User: The target is a DUF5062 domain-containing protein: MSKSSKLHNEDKLVKKALEIAGKMAKMQGFDLPQSPQPVKVKAIYLFLVDAKQITPLPESKLDGANIKHRLALWIHNALPDNDPLK
The starting binder is a nanobody, numbered sequentially like the target: QVQLQESGGGLVQAGGSLTLSCAVSGLEFESYAMGWFRQAPGKEREFVAAISADGRSTYYTDSVKGRFTISRDNAKNTVFLQMNSLKPEDTAVYYCAAILITRRRYVPRESKYDYWGQGTQVTVSS

Predicted starting complex, target first:
């Protein structure tokens, strides 16, 4: 069951997710687009699905806002409970 | 809406040439690697050729090396397959496909491609 509400600090969580997953992708030998930003966000999403870190969104929900929310949920769950982004 | 549209197929005699084109819309074309696949009657779809997003790397299945050339024009959002010295064994429906994430040292598996065209028939007579 996915949450439709925006997380506290969601935009900052997205930035953190892009940083962390980008490093993971680079270490695993993936060449991901660096720009434009919406394409980079989509590439990071696809990498995380490929790496089995997140489940794919349904096709009807595959848009920029829903992708960002899925990334934010992913990193939120990975961060410690006392992280200032939570 | 993402759309990939192949054209340029047809009937050609063995030894002849054809150029296939794939016009792409609805995505940032320069960010995607492109591939060509083909499916002959009664056979599974097979990889033919691929080109990286920046056009600097190309890959070919062994049976087409030296005869086929993949290229792209990012200003026209189009990928091409130049097919020379055609053989009856090249008879197939040819599909273009697009993939956003690629990994160094791996030719992407068919299942990893994000978008597909509808195909164009190439028939090579003897």
């Amino acid at each position: 069951m996915s949450k439709s509400s925006k997380l506290h600090n969601e935009d900052k969580l997205v930035k953190k997710a892009l940083e962390i997953a980008g490093k993971m992708a680079k270490m695993q030998g993936f060449d991901l687009p660096q720009s434009p930003q919406p394409v980079k966000v989509k590439a990071i999403y696809l990498f995380l699905v490929d790496a089995k870190q997140i489940t794919p969104l349904p096709e009807s929900k595959l848009d920029g806002a829903n992708i960002k929310h899925r990334l934010a949920l992913w990193i939120h769950n990975a961060l410690p409970d006392n992280d200032p982004l939570k | 809406q993402v759309q990939l549209q192949e054209s340029g197929g047809g009937l050609v005699q063995a030894g002849g040439s054809l150029t296939l084109s794939c016009a792409v819309s609805g995505l940032e074309f320069e960010s995607y690697a492109m591939g060509w696949f083909r499916q002959a009657p009664g056979k599974e779809r097979e990889f033919v050729a691929a080109i990286s997003a920046d056009g600097r790397s190309t890959y070919y299945t062994d049976s087409v090396k030296g005869r086929f050339t993949i290229s792209r024009d990012n200003a026209k959002n189009t990928v091409f397959l130049q097919m020379n010295s055609l053989k009856p064994e090249d008879t197939a429906v040819y599909y273009c496909a697009a993939i956003l994430i690629t990994r160094r040292r791996y030719v992407p598996r068919e299942s990893k491609y994000d978008y597909w065209g509808q195909g164009t028939q190439v028939t090579v007579s003897s």

Advisor: Every structure and binding effect described here is computed, and none has been measured.

User: Consider arginine in place of the binder's Leu100, in CDR3. Does it raise, lower or preserve binding?

Advisor: It is predicted to lower it sharply. In the starting design, our template, Leu100 nestles against the target's Pro33, Val39, Lys42, Ala43 and Leu46. With arginine, no reliable bound pose emerges. A long, positive side chain probably sits badly on this largely nonpolar patch, especially beside Lys42.

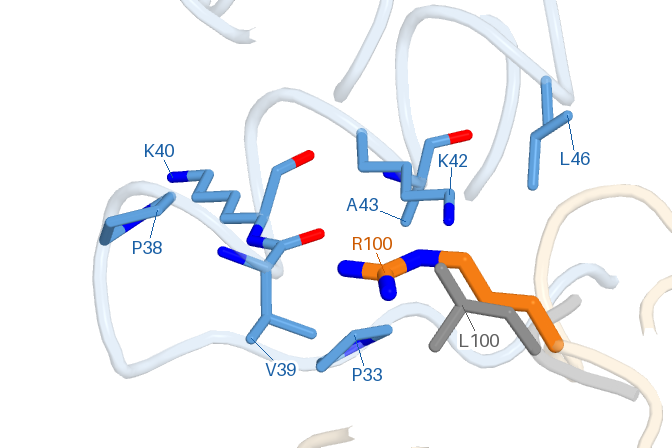
Arginine (orange) in place of Leu100 (gray), overlaid on the template's pose, with target residues in blue, including Pro33, Val39, Lys42 and Leu46. Dashes in these pictures mark polar contacts in a single prediction; the text follows the consensus of the predictions, so the two can differ.

User: State whether valine in place of Leu100, together with tyrosine in place of Arg103, is favourable or unfavourable.

Advisor: Strongly unfavourable in the prediction, with no convincing complex. The template's Arg103 hydrogen-bonds to the backbone of the target's Gln28 and lies against Phe30. Tyrosine might disturb that arrangement, and valine may be too short to fill leucine's place, but this round cannot separate the two.

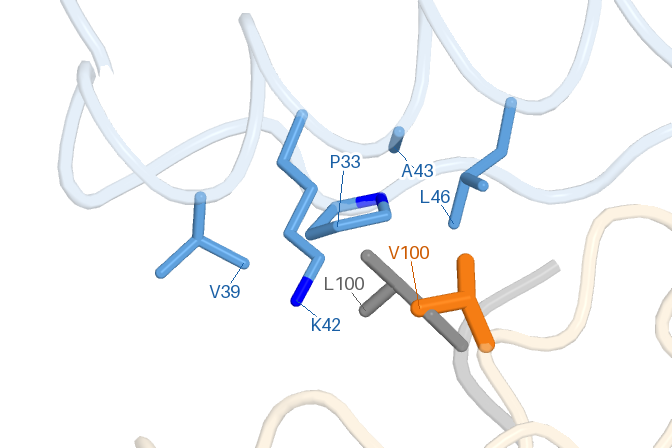
Valine in place of Leu100, overlaid on the template's pose near the target's Pro33, Val39 and Leu46.

User: How does methionine in place of Leu100, with glutamine in place of Lys112, change affinity?

Advisor: It probably lowers it a great deal, and the binder's position becomes uncertain. Methionine stays nonpolar but trades leucine's compact branch for a flexible chain. Neutral glutamine cannot keep the salt bridge that Lys112, also in CDR3, makes with the target's Asp50. Either mutation could be responsible.

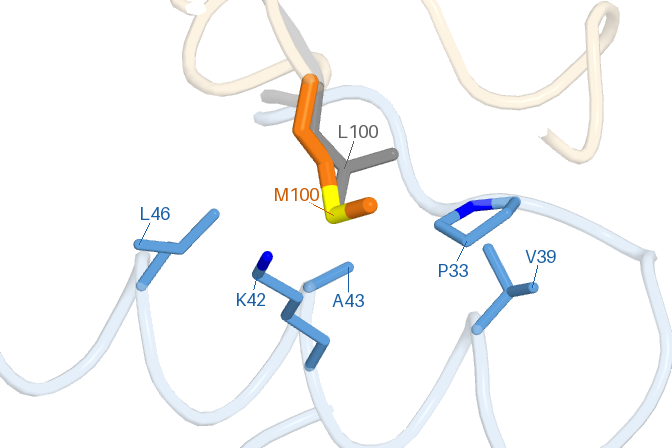
Methionine in place of Leu100, among the target's Pro33, Val39, Lys42, Ala43 and Leu46.

User: True or false: proline in place of Ser31, in CDR1, makes the nanobody a weaker binder.

Advisor: False; predicted binding barely shifts. Serine rests against the target's Pro33, and the proline ring reaches both Pro33 and Val39. Meanwhile the binder's Glu28 loses touch with the target's Pro36, so the gain and loss may cancel. The template keeps serine.

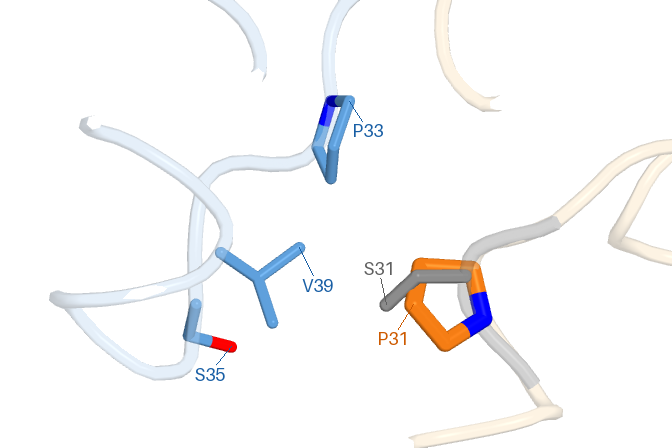
Proline in place of Ser31, near the target's Pro33, Ser35 and Val39.

User: Tell me what asparagine in place of Arg103 does to affinity.

Advisor: It leaves the computed affinity about the same. Asparagine preserves the hydrogen bond to the target's Gln28 backbone and the contact with Phe30, and also touches Gly29. This suggests that a neutral hydrogen-bond donor can do the job without a positive charge. With no clear gain, arginine stays.

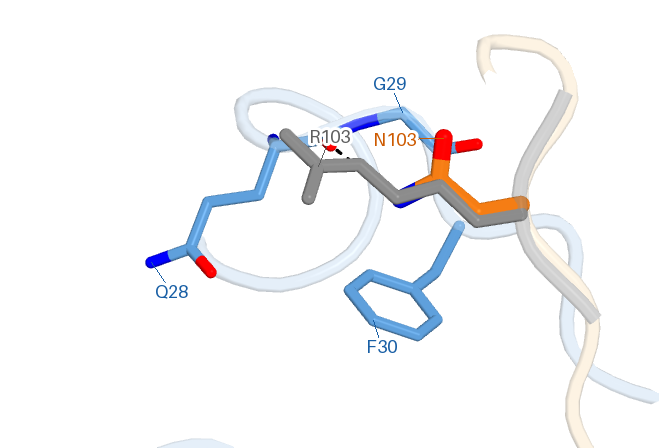
Asparagine in place of Arg103, beside the target's Gln28, Gly29 and Phe30.

User: What is the net effect of giving the template phenylalanine in place of Leu100?

Advisor: A large predicted loss, leaving no dependable pose. Phenylalanine is hydrophobic like leucine, so that property alone is not enough. Its broad, rigid ring may not fit where leucine lies between the target's Pro33 and the helix bearing Ala43 and Leu46.

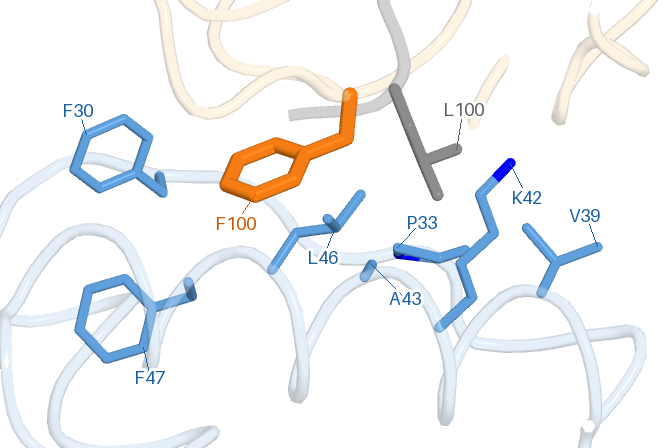
Phenylalanine in place of Leu100, with the target's Phe30, Pro33, Ala43, Leu46 and Phe47.

User: Consider arginine in place of Glu28, in CDR1. Does binding rise, fall or hold?

Advisor: It is expected to fall steeply, and the binder no longer settles clearly on the target. Glu28 leans on the target's Pro36 and Val39 without forming a salt bridge. Reversing its charge may be unwelcome near the target's Lys40 and Lys42, though the contacts do not establish that.

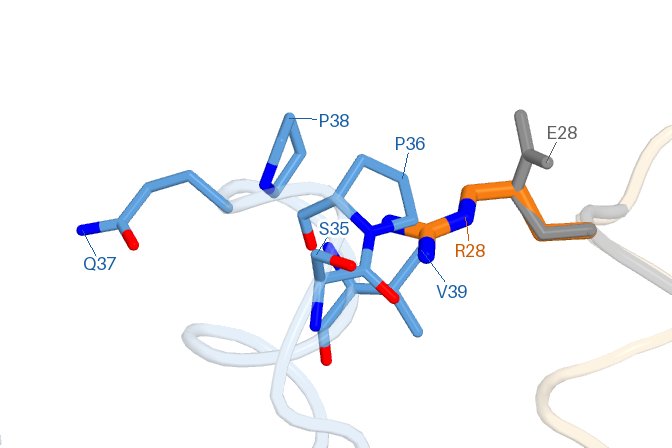
Arginine in place of Glu28, overlaid on the template's pose near the target's Ser35, Pro36 and Val39.

User: Is glycine in place of Tyr106, in CDR3, favourable or unfavourable?

Advisor: Favourable, according to the prediction. Neither residue makes lasting contact with the target, and the binder's Ser31 even loses its packing against the target's Pro33, so the contacts do not explain the gain. Glycine's flexible backbone might let CDR3 adopt its bound shape more easily. The Gly106 variant becomes the template.

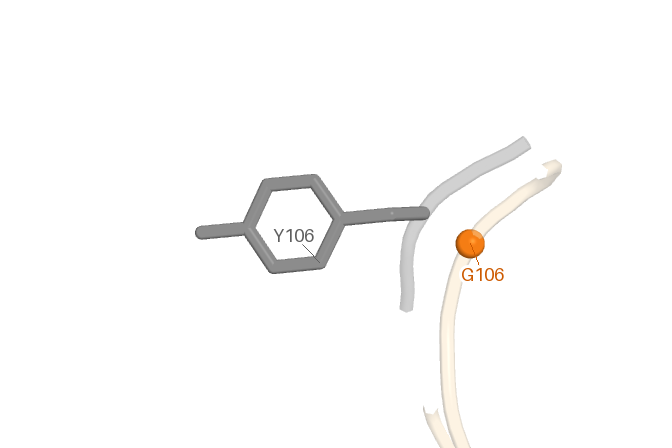
Glycine in place of Tyr106, with no target residue near enough to draw.

User: How does aspartate in place of Ser31, with phenylalanine in place of Ile101 in CDR3, change affinity?

Advisor: It probably lowers it severely; no trustworthy complex forms. The binder's Ser31 now only grazes the target's Ser35, Pro36 and Val39, while Ile101 sits in a hydrophobic cluster of Phe30, Leu32, Ala43, Leu46 and Phe47. An aromatic ring could crowd that cluster, or the new negative charge could be at fault. Neither is tested alone.

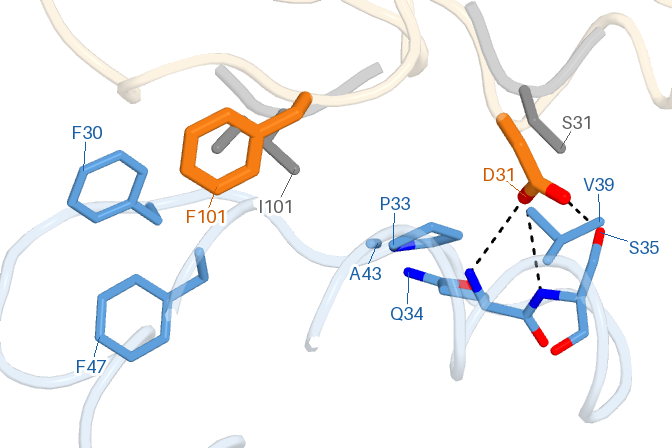
Aspartate in place of Ser31 and phenylalanine in place of Ile101, with the target's Phe30, Pro33, Val39, Ala43 and Phe47.

User: True or false: tyrosine in place of Arg104, in CDR3, weakens binding.

Advisor: True, it is predicted to become much weaker, with no well-defined pose. Arg104 hydrogen-bonds to the backbone of the target's Lys26 and Phe30, pairs backbone to backbone with Gly29, and lies against Gly29 and Asp31. Arginine's positive, donor-rich tip suits backbone carbonyls and a neighbouring acid, and tyrosine is probably a poor substitute.

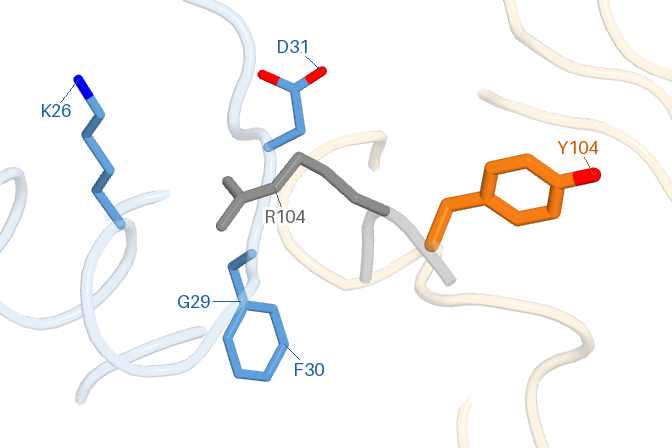
Tyrosine in place of Arg104, overlaid on the template's pose beside the target's Lys26, Gly29, Phe30 and Asp31.

User: Tell me what threonine in place of Tyr32, in CDR1, does to affinity.

Advisor: It lowers the modelled affinity substantially. Tyrosine only brushes the target's Lys42, and threonine makes no stable contact, but other residues rearrange. The binder's Glu28 leaves the target's Val39 for Pro33 and Gln34, hydrogen-bonding to the Gln34 backbone. Leu100 loses the target's Pro33, and Arg103 loses Gly29. The tyrosine ring may help support the binding loops in this template, which keeps it.

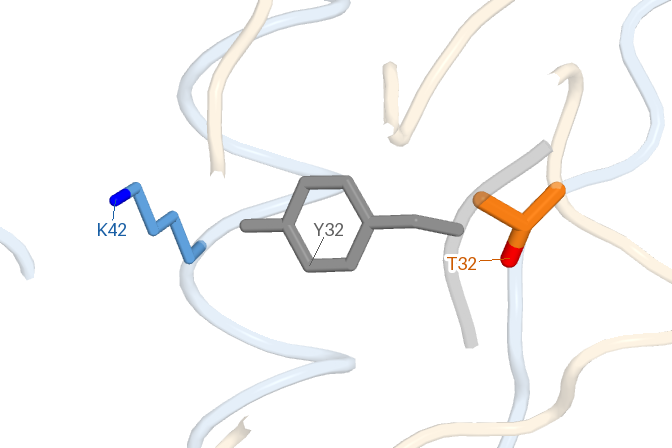
Threonine in place of Tyr32, near the target's Lys42.

User: What is the net effect of arginine in place of Ser31, combined with tyrosine in place of Arg104?

Advisor: A heavy net loss is predicted, and the docking is unresolved. Tyrosine again removes the arginine side chain that engages the target's loop around Gly29 and Asp31. That mutation is damaging enough alone, so we learn little about arginine at binder position 31, where serine makes only glancing contact.

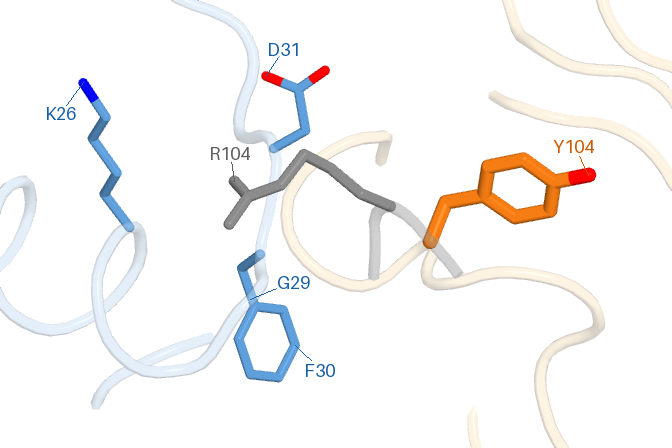
Tyrosine in place of Arg104, superimposed on the template's pose with the target's Lys26, Gly29, Phe30 and Asp31.

User: Consider glutamate in place of Arg103. Does it raise, lower or preserve binding?

Advisor: It lowers predicted binding greatly, with no credible pose. Arg103 hydrogen-bonds to the target's Gln28 backbone and rests on Gly29 and Phe30. Arginine and the asparagine tolerated earlier can both donate to a backbone carbonyl, whereas charged glutamate cannot. Its negative charge may also be repelled by the target's nearby Asp31.

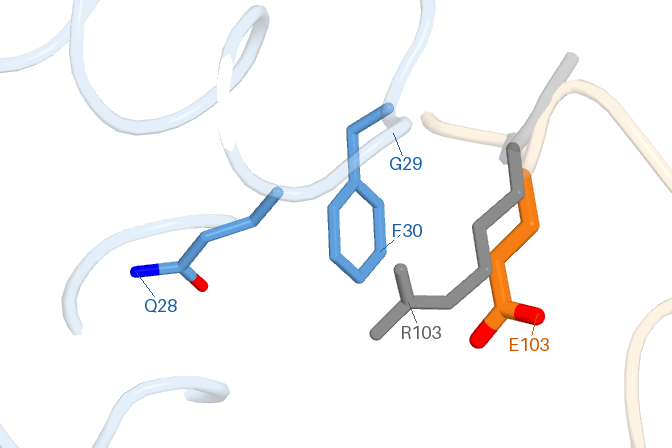
Glutamate in place of Arg103, next to the target's Gln28, Gly29 and Phe30.

User: Now that the template carries Gly106, is proline in place of Ser31 favourable or unfavourable?

Advisor: Neither; it looks neutral in the prediction. Serine's faint contacts with the target's Ser35, Pro36 and Val39 give way to proline packing against Pro33 and Val39. As before, a closer nonpolar fit here brings no clear benefit, so serine remains.

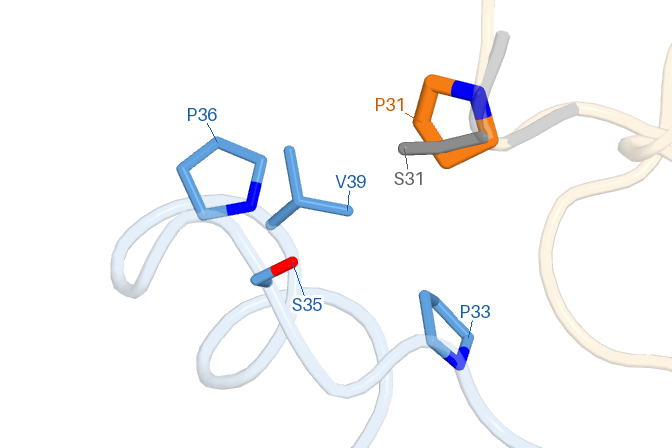
Proline in place of Ser31, with the target's Pro33, Ser35, Pro36 and Val39.

User: How does asparagine in place of Thr102, in CDR3, change affinity?

Advisor: It probably lowers it considerably. Both residues make a backbone-to-backbone hydrogen bond with the target's Asp31, and the binder's Ser31 even regains contact with the target's Pro33. The contacts leave this loss unexplained, and keeping that backbone bond is evidently not sufficient.

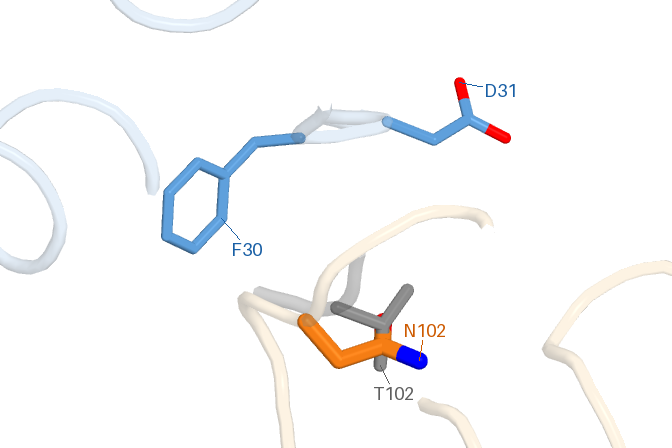
Asparagine in place of Thr102, beside the target's Phe30 and Asp31.

User: True or false: valine in place of Thr102, with alanine in place of Arg103, gives a weaker binder.

Advisor: True, far weaker by computation, and the binder cannot be placed reliably. Valine resembles threonine in shape and could in principle keep the backbone bond to the target's Asp31, but it lacks the hydroxyl. Alanine has no side-chain donor for the Gln28 backbone and little surface to lay against Phe30. Either or both may matter.

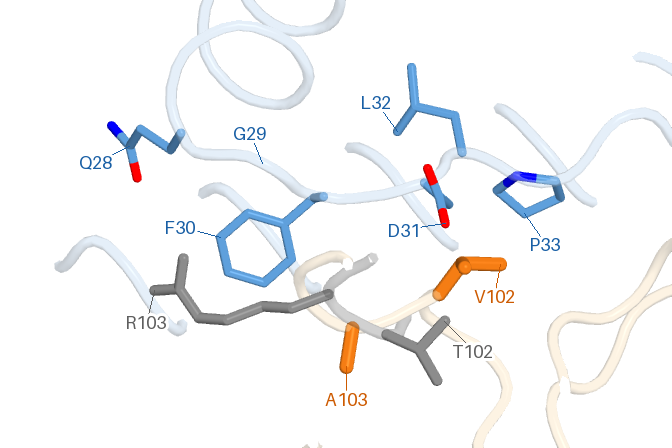
Valine in place of Thr102 and alanine in place of Arg103, along the target's Gln28 to Pro33.

User: Tell me what threonine in place of Tyr32, together with tyrosine in place of Thr102, does to affinity.

Advisor: It raises the predicted affinity, and both mutations enter the template. The pose shifts. Tyr102 keeps the backbone bond to the target's Asp31 and now packs against that residue too, while Thr32 rests on Pro33 where tyrosine had skimmed Lys42.

In CDR1, Glu28 gains a backbone hydrogen bond and packing with the target's Ser35, and Ser31 bonds to the Gln34 backbone. In exchange, Glu28 leaves the target's Val39, Arg103 leaves Gly29, and Arg104 loses its bond to Lys26. Since Thr32 alone is harmful, Tyr102 appears to rescue it, perhaps by seating both loops differently. Whether Tyr102 would help without Thr32 is unknown.

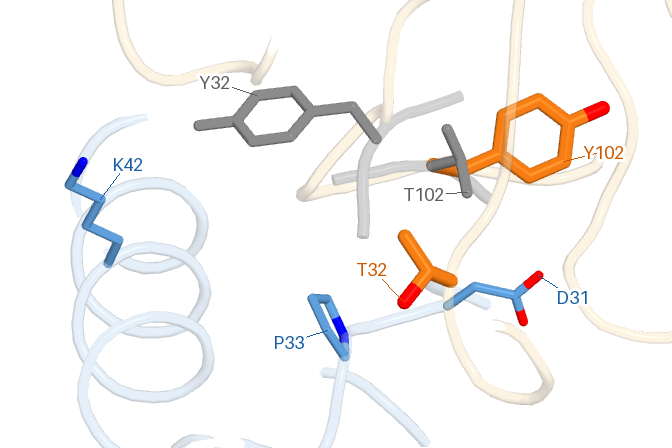
Threonine in place of Tyr32 and tyrosine in place of Thr102, with the target's Asp31, Pro33 and Lys42.

User: What is the net effect of leucine in place of Ser31, plus valine in place of Tyr102?

Advisor: A large net loss in modelled binding, without a clear bound arrangement. The binder's Ser31 now touches the target's Gln34 and hydrogen-bonds to its backbone, which a leucine side chain cannot do. Valine removes the ring at the position that packs against the target's Asp31. Both mutations threaten recently gained contacts, and their shares cannot be told apart.

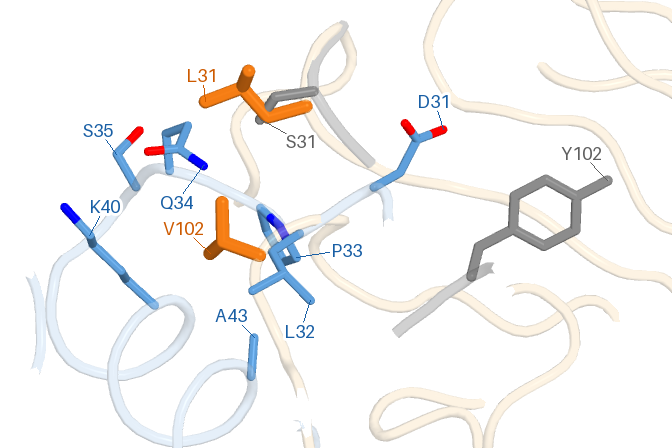
Leucine in place of Ser31 and valine in place of Tyr102, overlaid on the template's pose near the target's Asp31, Pro33 and Gln34.

User: Consider glutamate in place of Leu100, with lysine in place of Arg104. Does binding rise, fall or hold?

Advisor: It is predicted to fall sharply, and no pose is convincing. Glutamate puts a charge where leucine packs against the target's Pro33, Lys42, Ala43 and Leu46. Arg104 has a backbone bond to the target's Gly29 and a salt bridge with Asp31; lysine keeps the charge but has fewer ways to hydrogen-bond. Glutamate is the likelier culprit given the other results at position 100, though the pair does not prove it.

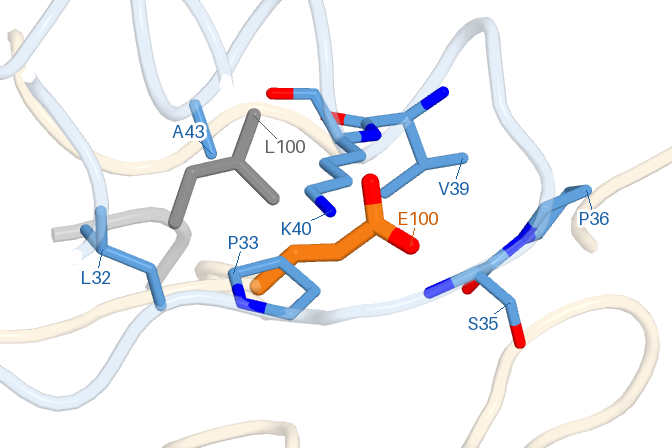
Glutamate in place of Leu100, overlaid on the template's pose near the target's Leu32, Pro33, Val39 and Ala43.

User: Which design comes out best overall?

Advisor: The one carrying Thr32, Tyr102 and Gly106. It is predicted to bind far better than the starting design, although its modelled interface is only moderately certain.

Its sequence is: QVQLQESGGGLVQAGGSLTLSCAVSGLEFESTAMGWFRQAPGKEREFVAAISADGRSTYYTDSVKGRFTISRDNAKNTVFLQMNSLKPEDTAVYYCAAILIYRRRGVPRESKYDYWGQGTQVTVSS

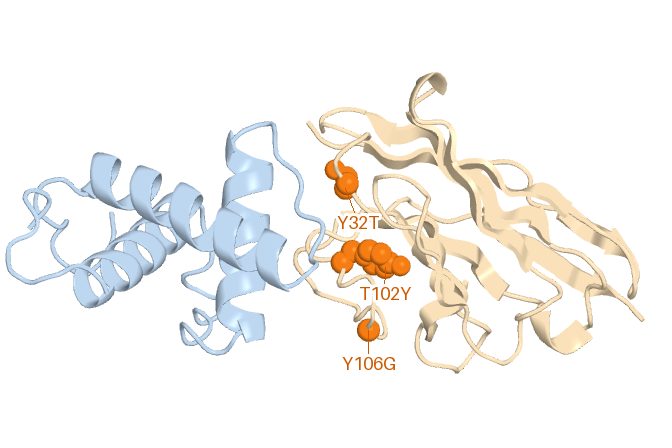
The whole final complex, with the target pale blue, the binder pale orange and the side chains that differ from the start as orange spheres.

User: What does this target want from a binder?

Advisor: The predictions favour branched, nonpolar side chains against its helix and adjoining loop. The binder's Leu100 covers the target's Pro33, Lys42, Ala43 and Leu46, while Ile101 meets Leu32, Ala43, Leu46, Phe47 and Asp50. Every variant altering either fares badly, though only arginine and phenylalanine at 100 are tested alone.

Along the target's loop, they favour Arg104 for its salt bridge with Asp31, and Tyr102 against that same residue, paired with a small Thr32 on Pro33. Position 103 lies on the target's Phe30 and takes arginine or, in the starting design, asparagine. Binder Glu28 and Ser31 supply hydrogen bonds to the target's Ser35 and Gln34, and glycine is preferred to tyrosine at 106, without steady target contact.

The final model also places the binder's Arg109 and Lys112 in salt bridges with the target's Asp50 and Glu59, respectively, Tyr113 on Leu46 and Leu62, Tyr115 on Val39, and Ala53 of CDR2 against Asp31. No round isolates their contributions.

The predictions argue against charge or an aromatic ring at binder position 100, arginine at 28, asparagine at 102, glutamate at 103, tyrosine at 104, and Thr32 without its partner Tyr102.